User: The target is human carboxypeptidase Z (CPZ), or a portion of it: NPAGECHRPPAADSATCVDLQLRTCSDAAYNHTTFPNLLQHRSWEVVEASSEYILLSVLHQLLEGQCNPDLRLLGCAVLAPRCEGGWVRRPCRHICEGLREVCQPAFDAIDMAWPYFLDCHRYFTREDEGCYDP

The starting binder is a nanobody, numbered sequentially rather than by an antibody scheme: QVQLQESGGGLVQPGGSLRLSCAASGFTFDSYGMSWVRQAPGEGREWVSSINPSGGHTFYADSVKGRFTIARDNVKNTLYLLMDSLKSDDTAVYYCAKPYSGKWFFPYDYWGQGTQVTVSS

Computed backbone of the complex, before any changes:
Amino acid sequence: NPAGECHRPPAADSATCVDLQLRTCSDAAYNHTTFPNLLQHRSWEVVEASSEYILLSVLHQLLEGQCNPDLRLLGCAVLAPRCEGGWVRRPCRHICEGLREVCQPAFDAIDMAWPYFLDCHRYFTREDEGCYDP
Amino acid sequence: QVQLQESGGGLVQPGGSLRLSCAASGFTFDSYGMSWVRQAPGEGREWVSSINPSGGHTFYADSVKGRFTIARDNVKNTLYLLMDSLKSDDTAVYYCAKPYSGKWFFPYDYWGQGTQVTVSS
Repeated sequence: NPAGECHRPPAADSATCVDLQLRTCSDAAYNHTTFPNLLQHRSWEVVEASSEYILLSVLHQLLEGQCNPDLRLLGCAVLAPRCEGGWVRRPCRHICEGLREVCQPAFDAIDMAWPYFLDCHRYFTREDEGCYDP
Repeated sequence: QVQLQESGGGLVQPGGSLRLSCAASGFTFDSYGMSWVRQAPGEGREWVSSINPSGGHTFYADSVKGRFTIARDNVKNTLYLLMDSLKSDDTAVYYCAKPYSGKWFFPYDYWGQGTQVTVSS
């Protein structure tokens, strides 16, 4: 029932948008994110210690430069999702799927599965309203 | 029951070498990538190195690349870290770590008690 104020006002939710502070993600196209992120990390300390961020930080070494920066920026959209006007924007699923198709051979060459935290159906929304291209 | 037992740490002078071992049991060792992680006093855990299940692909943090070598012996179910050109910054407790899934190096679901490496200046 959206007739009343069923959700928090955008201004109240915008108080949760914080500056993006991840060095690995400093070239993202947006400057603000929120906690918890799409993996439910609740602080920069938790994110920076996480296996997901560590992997993201070394992907270019693992793949010998292949898929950089697009794959790294895709991961940034999961670990530091875009926060705009108090609302979290999810990255578009078709971008994830396209990148997986292009990059999967590089992962296969090192006997590594596609990263679990880049599951295109879990963390990325369809190209209906609200998704963005990372 | 999964068990990881690290050994081979000690006190060494800068420029010295150490070889760490991690004896693994309770899981199919050759189906899992393995990692070394270290923790210095007052700091969080830092990934050091990983090796895929077969041992054909090795990966290193920039801080140790060229100085450390990860290896595994899938017959003896043992993971190794050969550390050369040690620096004071390498002082830490070193853990071997098993990932939850054999297709990834993270997240870790088991690690051992750790072995202390101290590089005295």

What is the site like?

Advisor: It combines helical target residues, including Ile54, Leu55, Val58, Leu62 and Ile110, with loop residues Asp111, Met112, Ala113, Tyr116 and Phe117. All structures and binding outcomes here are computed, not measured.

User: Evaluate the effect on affinity of p.His57Arg in CDR2 together with p.Tyr108Trp in CDR3.

Advisor: Predicted affinity increases. The starting nanobody cannot be placed reliably on the target, whereas in the mutant Arg57 hydrogen-bonds to the backbone of target Ala109 and rests against Ile110, and Trp108 lies on target Ile54. Arginine's reach and tryptophan's broader ring may both help, but their effects cannot be separated. This mutant becomes the reference, the design on which further substitutions are made.

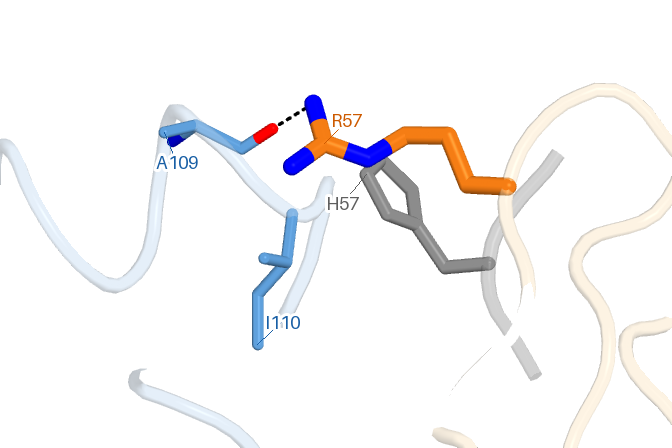
Substitution p.His57Arg near target Ala109 and Ile110, with the old side chain gray, the new one orange and target residues blue. Dashes in these pictures mark polar contacts in a single prediction; the text goes by what most predictions agree on, which may be fewer bonds.

User: Does p.Lys103Arg in CDR3 bind more tightly or more loosely than the reference?

Advisor: Neither; it is predicted to bind about as well. Both residues make a backbone-to-backbone hydrogen bond with target Ala113. Arginine adds a salt bridge to target Asp111, and binder Phe106 reaches target Ile54, but binder Trp104 leaves target Met112, perhaps cancelling the gains. Lys103 stays.

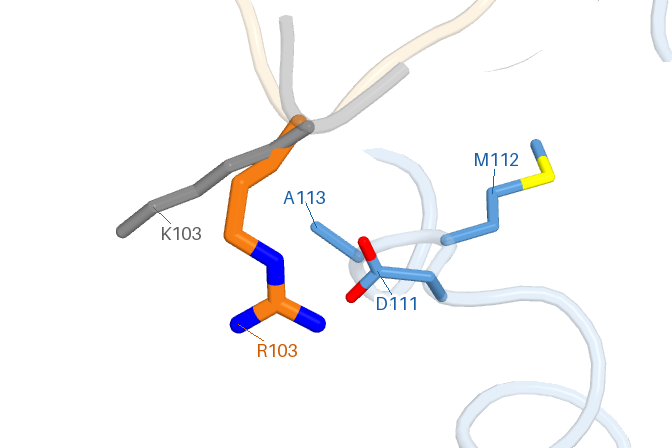
Substitution p.Lys103Arg beside target Asp111, Met112 and Ala113.

User: Is the CDR3 mutant p.Phe105Val a poorer binder than the reference?

Advisor: Yes, it is predicted to be poorer. Phe105 only grazes target Ile110, yet with valine the nanobody has no dependable placement. So faint a contact hardly explains this, though a short, beta-branched residue may suit the binder's loop badly. The reference is unchanged.

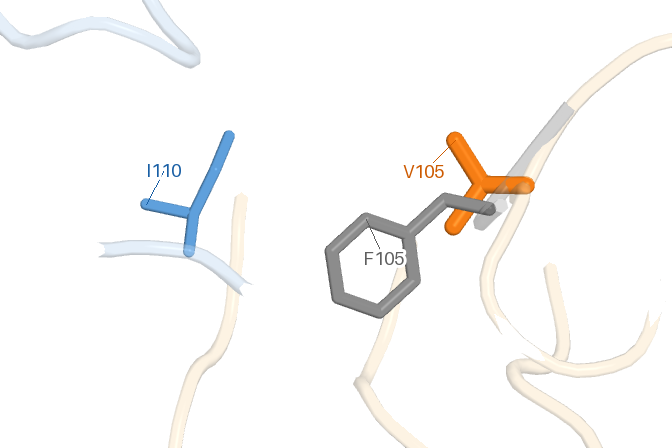
Substitution p.Phe105Val with target Ile110.

User: Evaluate the effect of p.Phe105Leu.

Advisor: There is no discernible effect on computed affinity. Leucine gives up the light touch on target Ile110 and finds no lasting partner. Binder Trp104 gains contact with target Ile110 and Asp111 while leaving Ala113, and binder Trp47 leaves target Gln61. Phenylalanine apparently has little direct contact to lose. The substitution is not kept.

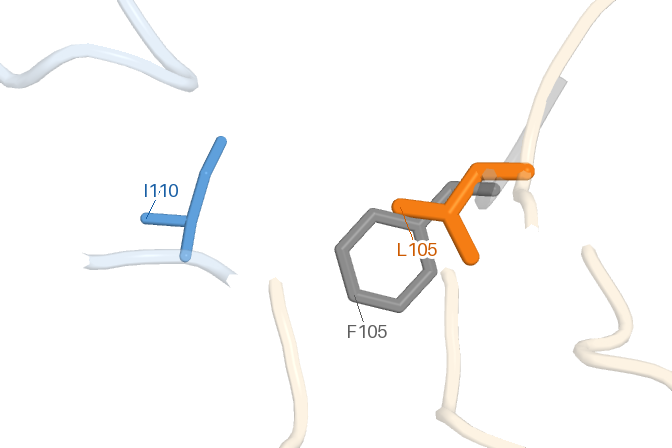
Substitution p.Phe105Leu with target Ile110.

User: Does p.Phe105Trp bind more tightly or more loosely?

Advisor: More tightly than the reference, by prediction. Where phenylalanine only brushes the target, tryptophan settles against its Val58, Leu62 and Met112 and hydrogen-bonds to its Ile110 backbone. The pose shifts, with binder Trp104 meeting target Asp111 and binder Trp47 leaving target Gln61. The indole probably suits this spot because it combines a wide nonpolar face with an NH donor. This mutant is the new reference.

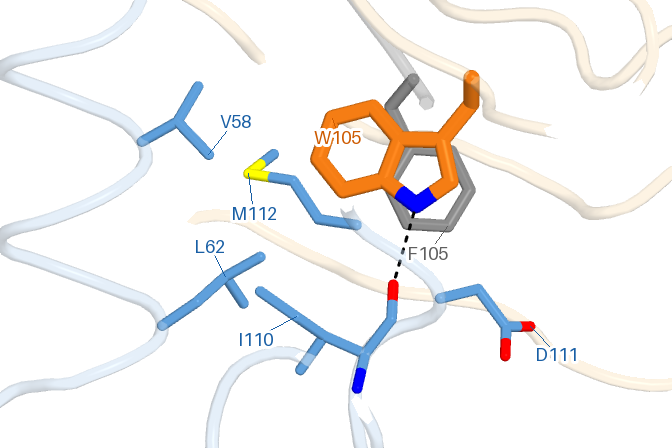
Substitution p.Phe105Trp among target Val58, Leu62, Ile110, Asp111 and Met112.

User: Is p.Phe59Met in CDR2 a poorer binder?

Advisor: No, it is modelled as equivalent. The side chain trades target Ile110 for Leu62. Binder Arg57 loses its bonds to target Ala109 and Asp111, while binder Arg45 and Lys103 gain hydrogen bonds to the target backbone at Glu48 and Asp111, respectively. These exchanges may balance out. Phe59 stays.

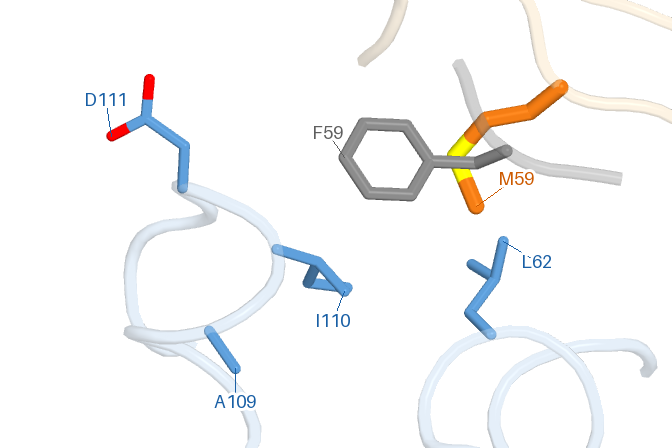
Substitution p.Phe59Met with target Leu62, Ala109, Ile110 and Asp111.

User: Evaluate the effect of p.Phe59Val.

Advisor: Predicted affinity decreases. Valine loses the packing on target Ile110 and only skims Leu62. Binder Arg57 again loses both bonds, although binder Lys103 gains a salt bridge to target Asp111 and binder Trp105 adds contacts. Unlike methionine, valine seems too short to find substantial packing of its own. The reference stands.

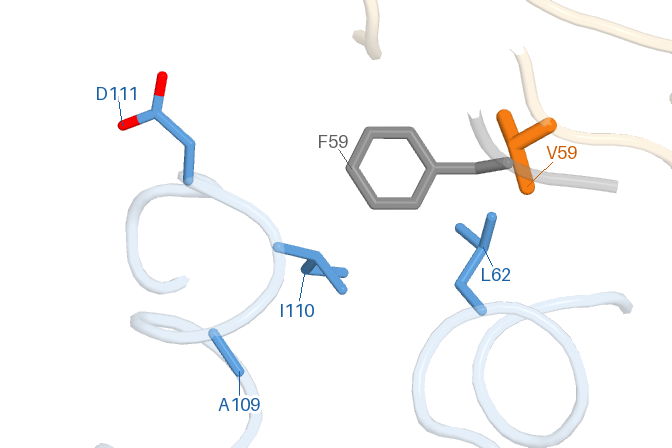
Substitution p.Phe59Val with target Leu62, Ala109, Ile110 and Asp111.

User: Is binding tighter or looser with p.Trp105Met?

Advisor: Looser, according to the prediction. The packing on target Val58, Leu62 and Met112 and the backbone hydrogen bond give way to a glancing contact with Ile110. The nanobody shifts, and its Trp104 exchanges packing on target Asp111 and Met112 for hydrogen bonds to the nearby target backbone. Hydrophobicity alone seems unable to replace the indole. Trp105 is retained.

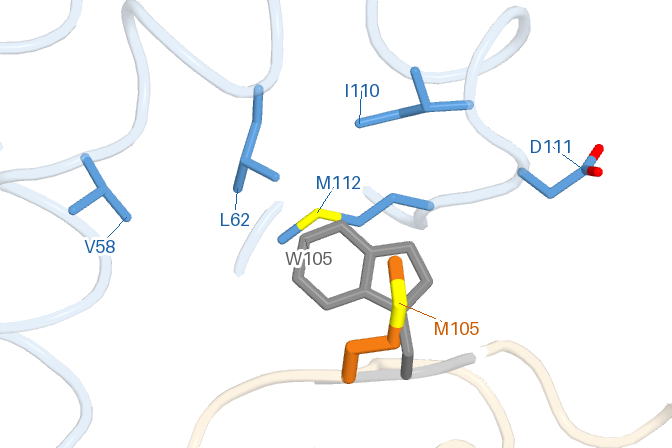
Substitution p.Trp105Met among target Val58, Leu62, Ile110, Asp111 and Met112.

User: Is the mutant combining p.Phe59Trp with the CDR3 substitution p.Trp104Phe a poorer binder?

Advisor: No, it is predicted to be a far better binder. Trp59 keeps the contact with target Ile110 and extends to Asp111. Phe104 covers target Asp111, Met112 and Ala113, just as tryptophan does, while binder Trp105 loses target Val58. A larger ring at 59 and a smaller one at 104 may fit better around the target loop, but these modest contact changes do not fully explain the gain, and neither substitution can be credited alone. Both enter the reference.

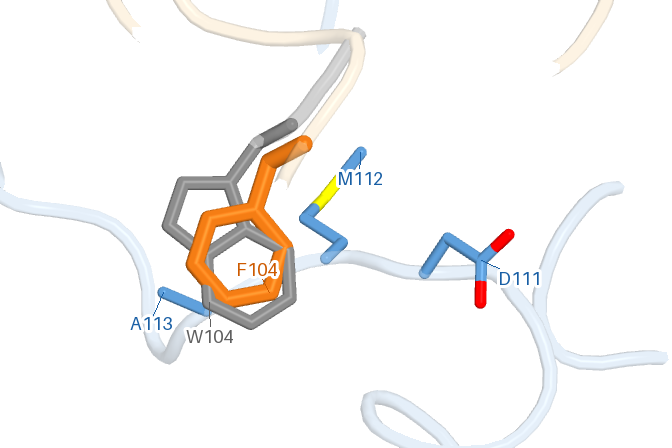
Substitution p.Trp104Phe beside target Asp111, Met112 and Ala113.

User: Evaluate the effect of p.Phe106Leu in CDR3.

Advisor: Computed affinity decreases sharply. Phe106 nestles among target Ser51, Leu55, Met112, Tyr116 and Phe117, of which leucine keeps only Leu55. Neighbouring binder Phe104 also loses target Asp111 and Met112, and new contacts elsewhere do not compensate. The aromatic ring likely bridges helix and loop in a way that the smaller leucine cannot. Phe106 stays.

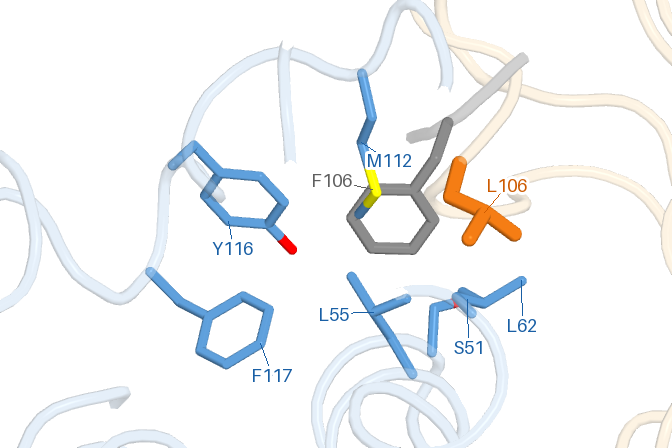
Substitution p.Phe106Leu among target Ser51, Leu55, Leu62, Met112, Tyr116 and Phe117.

User: Does p.Trp59Phe with p.Phe104Arg bind more tightly or more loosely?

Advisor: Far more loosely, as modelled. Phe59 holds target Ile110 but swaps Asp111 for Leu62. Arg104 scarcely reaches target Ala113, giving up the ring's packing along that loop, and binder Arg57 loses its salt bridge. Although target Asp111 is acidic, this stretch may prefer a flat nonpolar partner to another positive charge. Either substitution could drive the decline, and neither is kept.

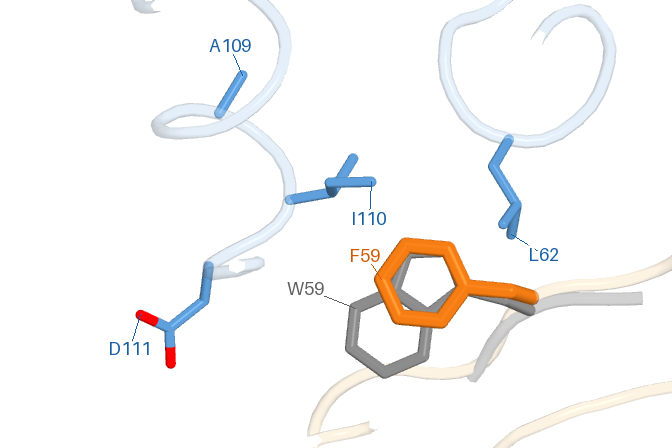
Substitution p.Trp59Phe with target Leu62, Ala109, Ile110 and Asp111.

User: Is p.Trp105Tyr a poorer binder?

Advisor: Yes, it is expected to be much poorer. Tyrosine keeps target Met112 and adds Ala113, but loses Leu62 and the hydrogen bond to the Ile110 backbone. The pose moves, and binder Arg57 and Trp59 leave target Asp111 and bond to Glu64 and Leu62, respectively. Tyrosine is also aromatic and a donor, so the indole's shape and the placement of its NH probably matter. Trp105 remains.

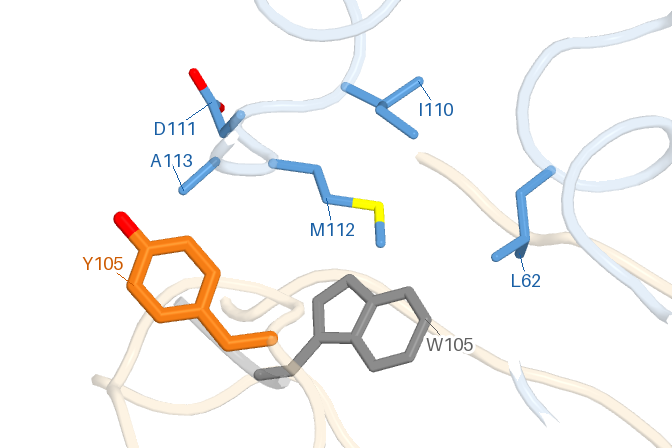
Substitution p.Trp105Tyr among target Leu62, Ile110, Asp111, Met112 and Ala113.

User: Evaluate the effect of p.Phe104Met.

Advisor: Predicted affinity decreases. Methionine keeps target Ala113 but not Asp111 or Met112. Despite some new contacts elsewhere, binder Trp59 also loses target Asp111, and binder Phe106 loses target Met112. A rigid ring may cover this loop and support its neighbours better than a flexible chain. The reference keeps Phe104.

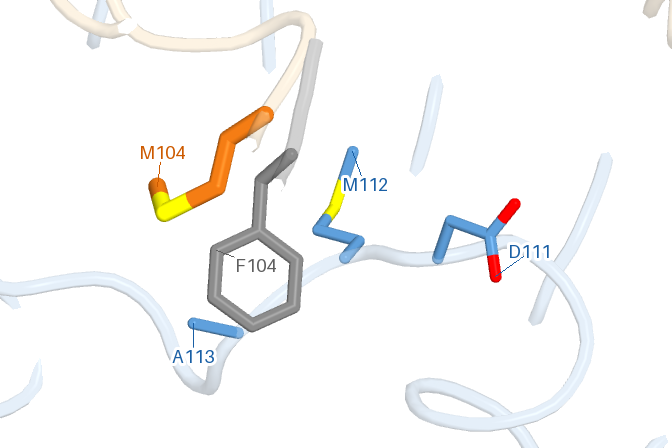
Substitution p.Phe104Met beside target Asp111, Met112 and Ala113.

User: Does p.Trp59His with p.Phe106Ile bind more tightly or more loosely?

Advisor: Much more loosely, by prediction. In the reference, Trp59 lies on target Ile110 and Asp111 and Phe106 spans helix and loop; the mutant cannot be positioned with confidence, so its contacts are unknown. Shrinking both side chains plausibly removes too much packing, in line with p.Phe106Leu, though each one's share is unclear. Neither is carried forward.

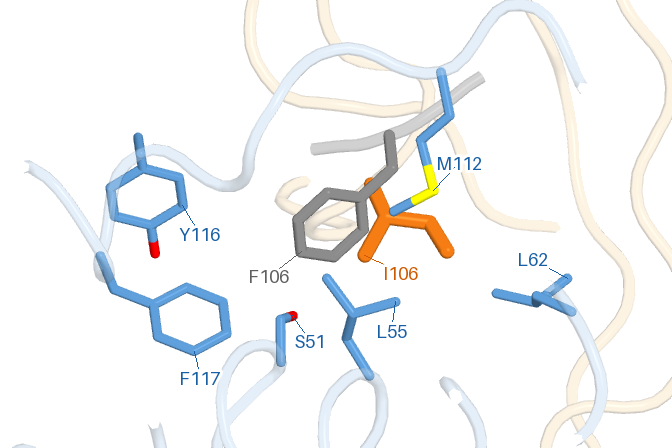
Substitution p.Phe106Ile among target Ser51, Leu55, Leu62, Met112, Tyr116 and Phe117.

User: Which design is best overall?

Advisor: The one carrying p.His57Arg, p.Phe59Trp, p.Trp104Phe, p.Phe105Trp and p.Tyr108Trp. It has a confidently modelled interface and is predicted to bind far better than the start.

Its sequence is: QVQLQESGGGLVQPGGSLRLSCAASGFTFDSYGMSWVRQAPGEGREWVSSINPSGGRTWYADSVKGRFTIARDNVKNTLYLLMDSLKSDDTAVYYCAKPYSGKFWFPWDYWGQGTQVTVSS

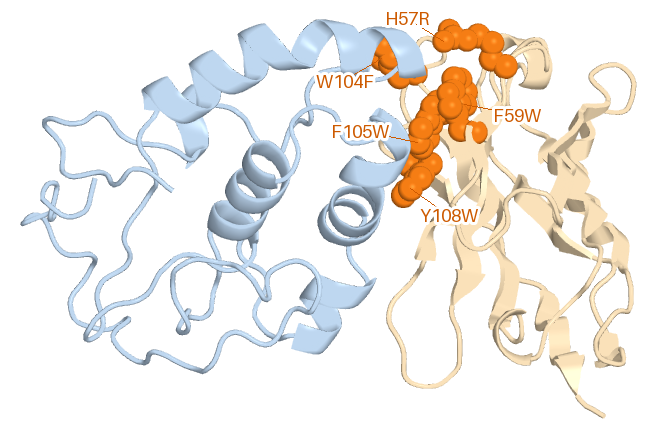
The whole final complex, with the target pale blue, the binder pale orange and side chains that differ from the start as orange spheres.

User: What does this target want from a binder?

Advisor: The predictions favor a run of specific aromatic residues in CDR3: Phe104 along the target loop from Asp111 to Ala113, Trp105 against target Leu62 and Met112 with a hydrogen bond to the Ile110 backbone, and Phe106 between target Leu55, Met112, Tyr116 and Phe117.

Around that core, the favored design has Trp108 on target Ser51 and Ile54, Trp59 on target Ile110 and Asp111, and Arg57 bonding to target Ala109 and Asp111, though support for these choices comes only from paired substitutions. Binder framework residues Arg45, Trp47 and Asp62 add contacts along the helical surface.

The predictions argue against valine at binder position 59, methionine at 104, valine, methionine or tyrosine at 105, and leucine at 106. Arg104, His59 and Ile106 are suspect, with less certainty. An extra salt bridge from position 103 brings no evident gain, so well-fitted rings appear to matter more here than added charge pairing.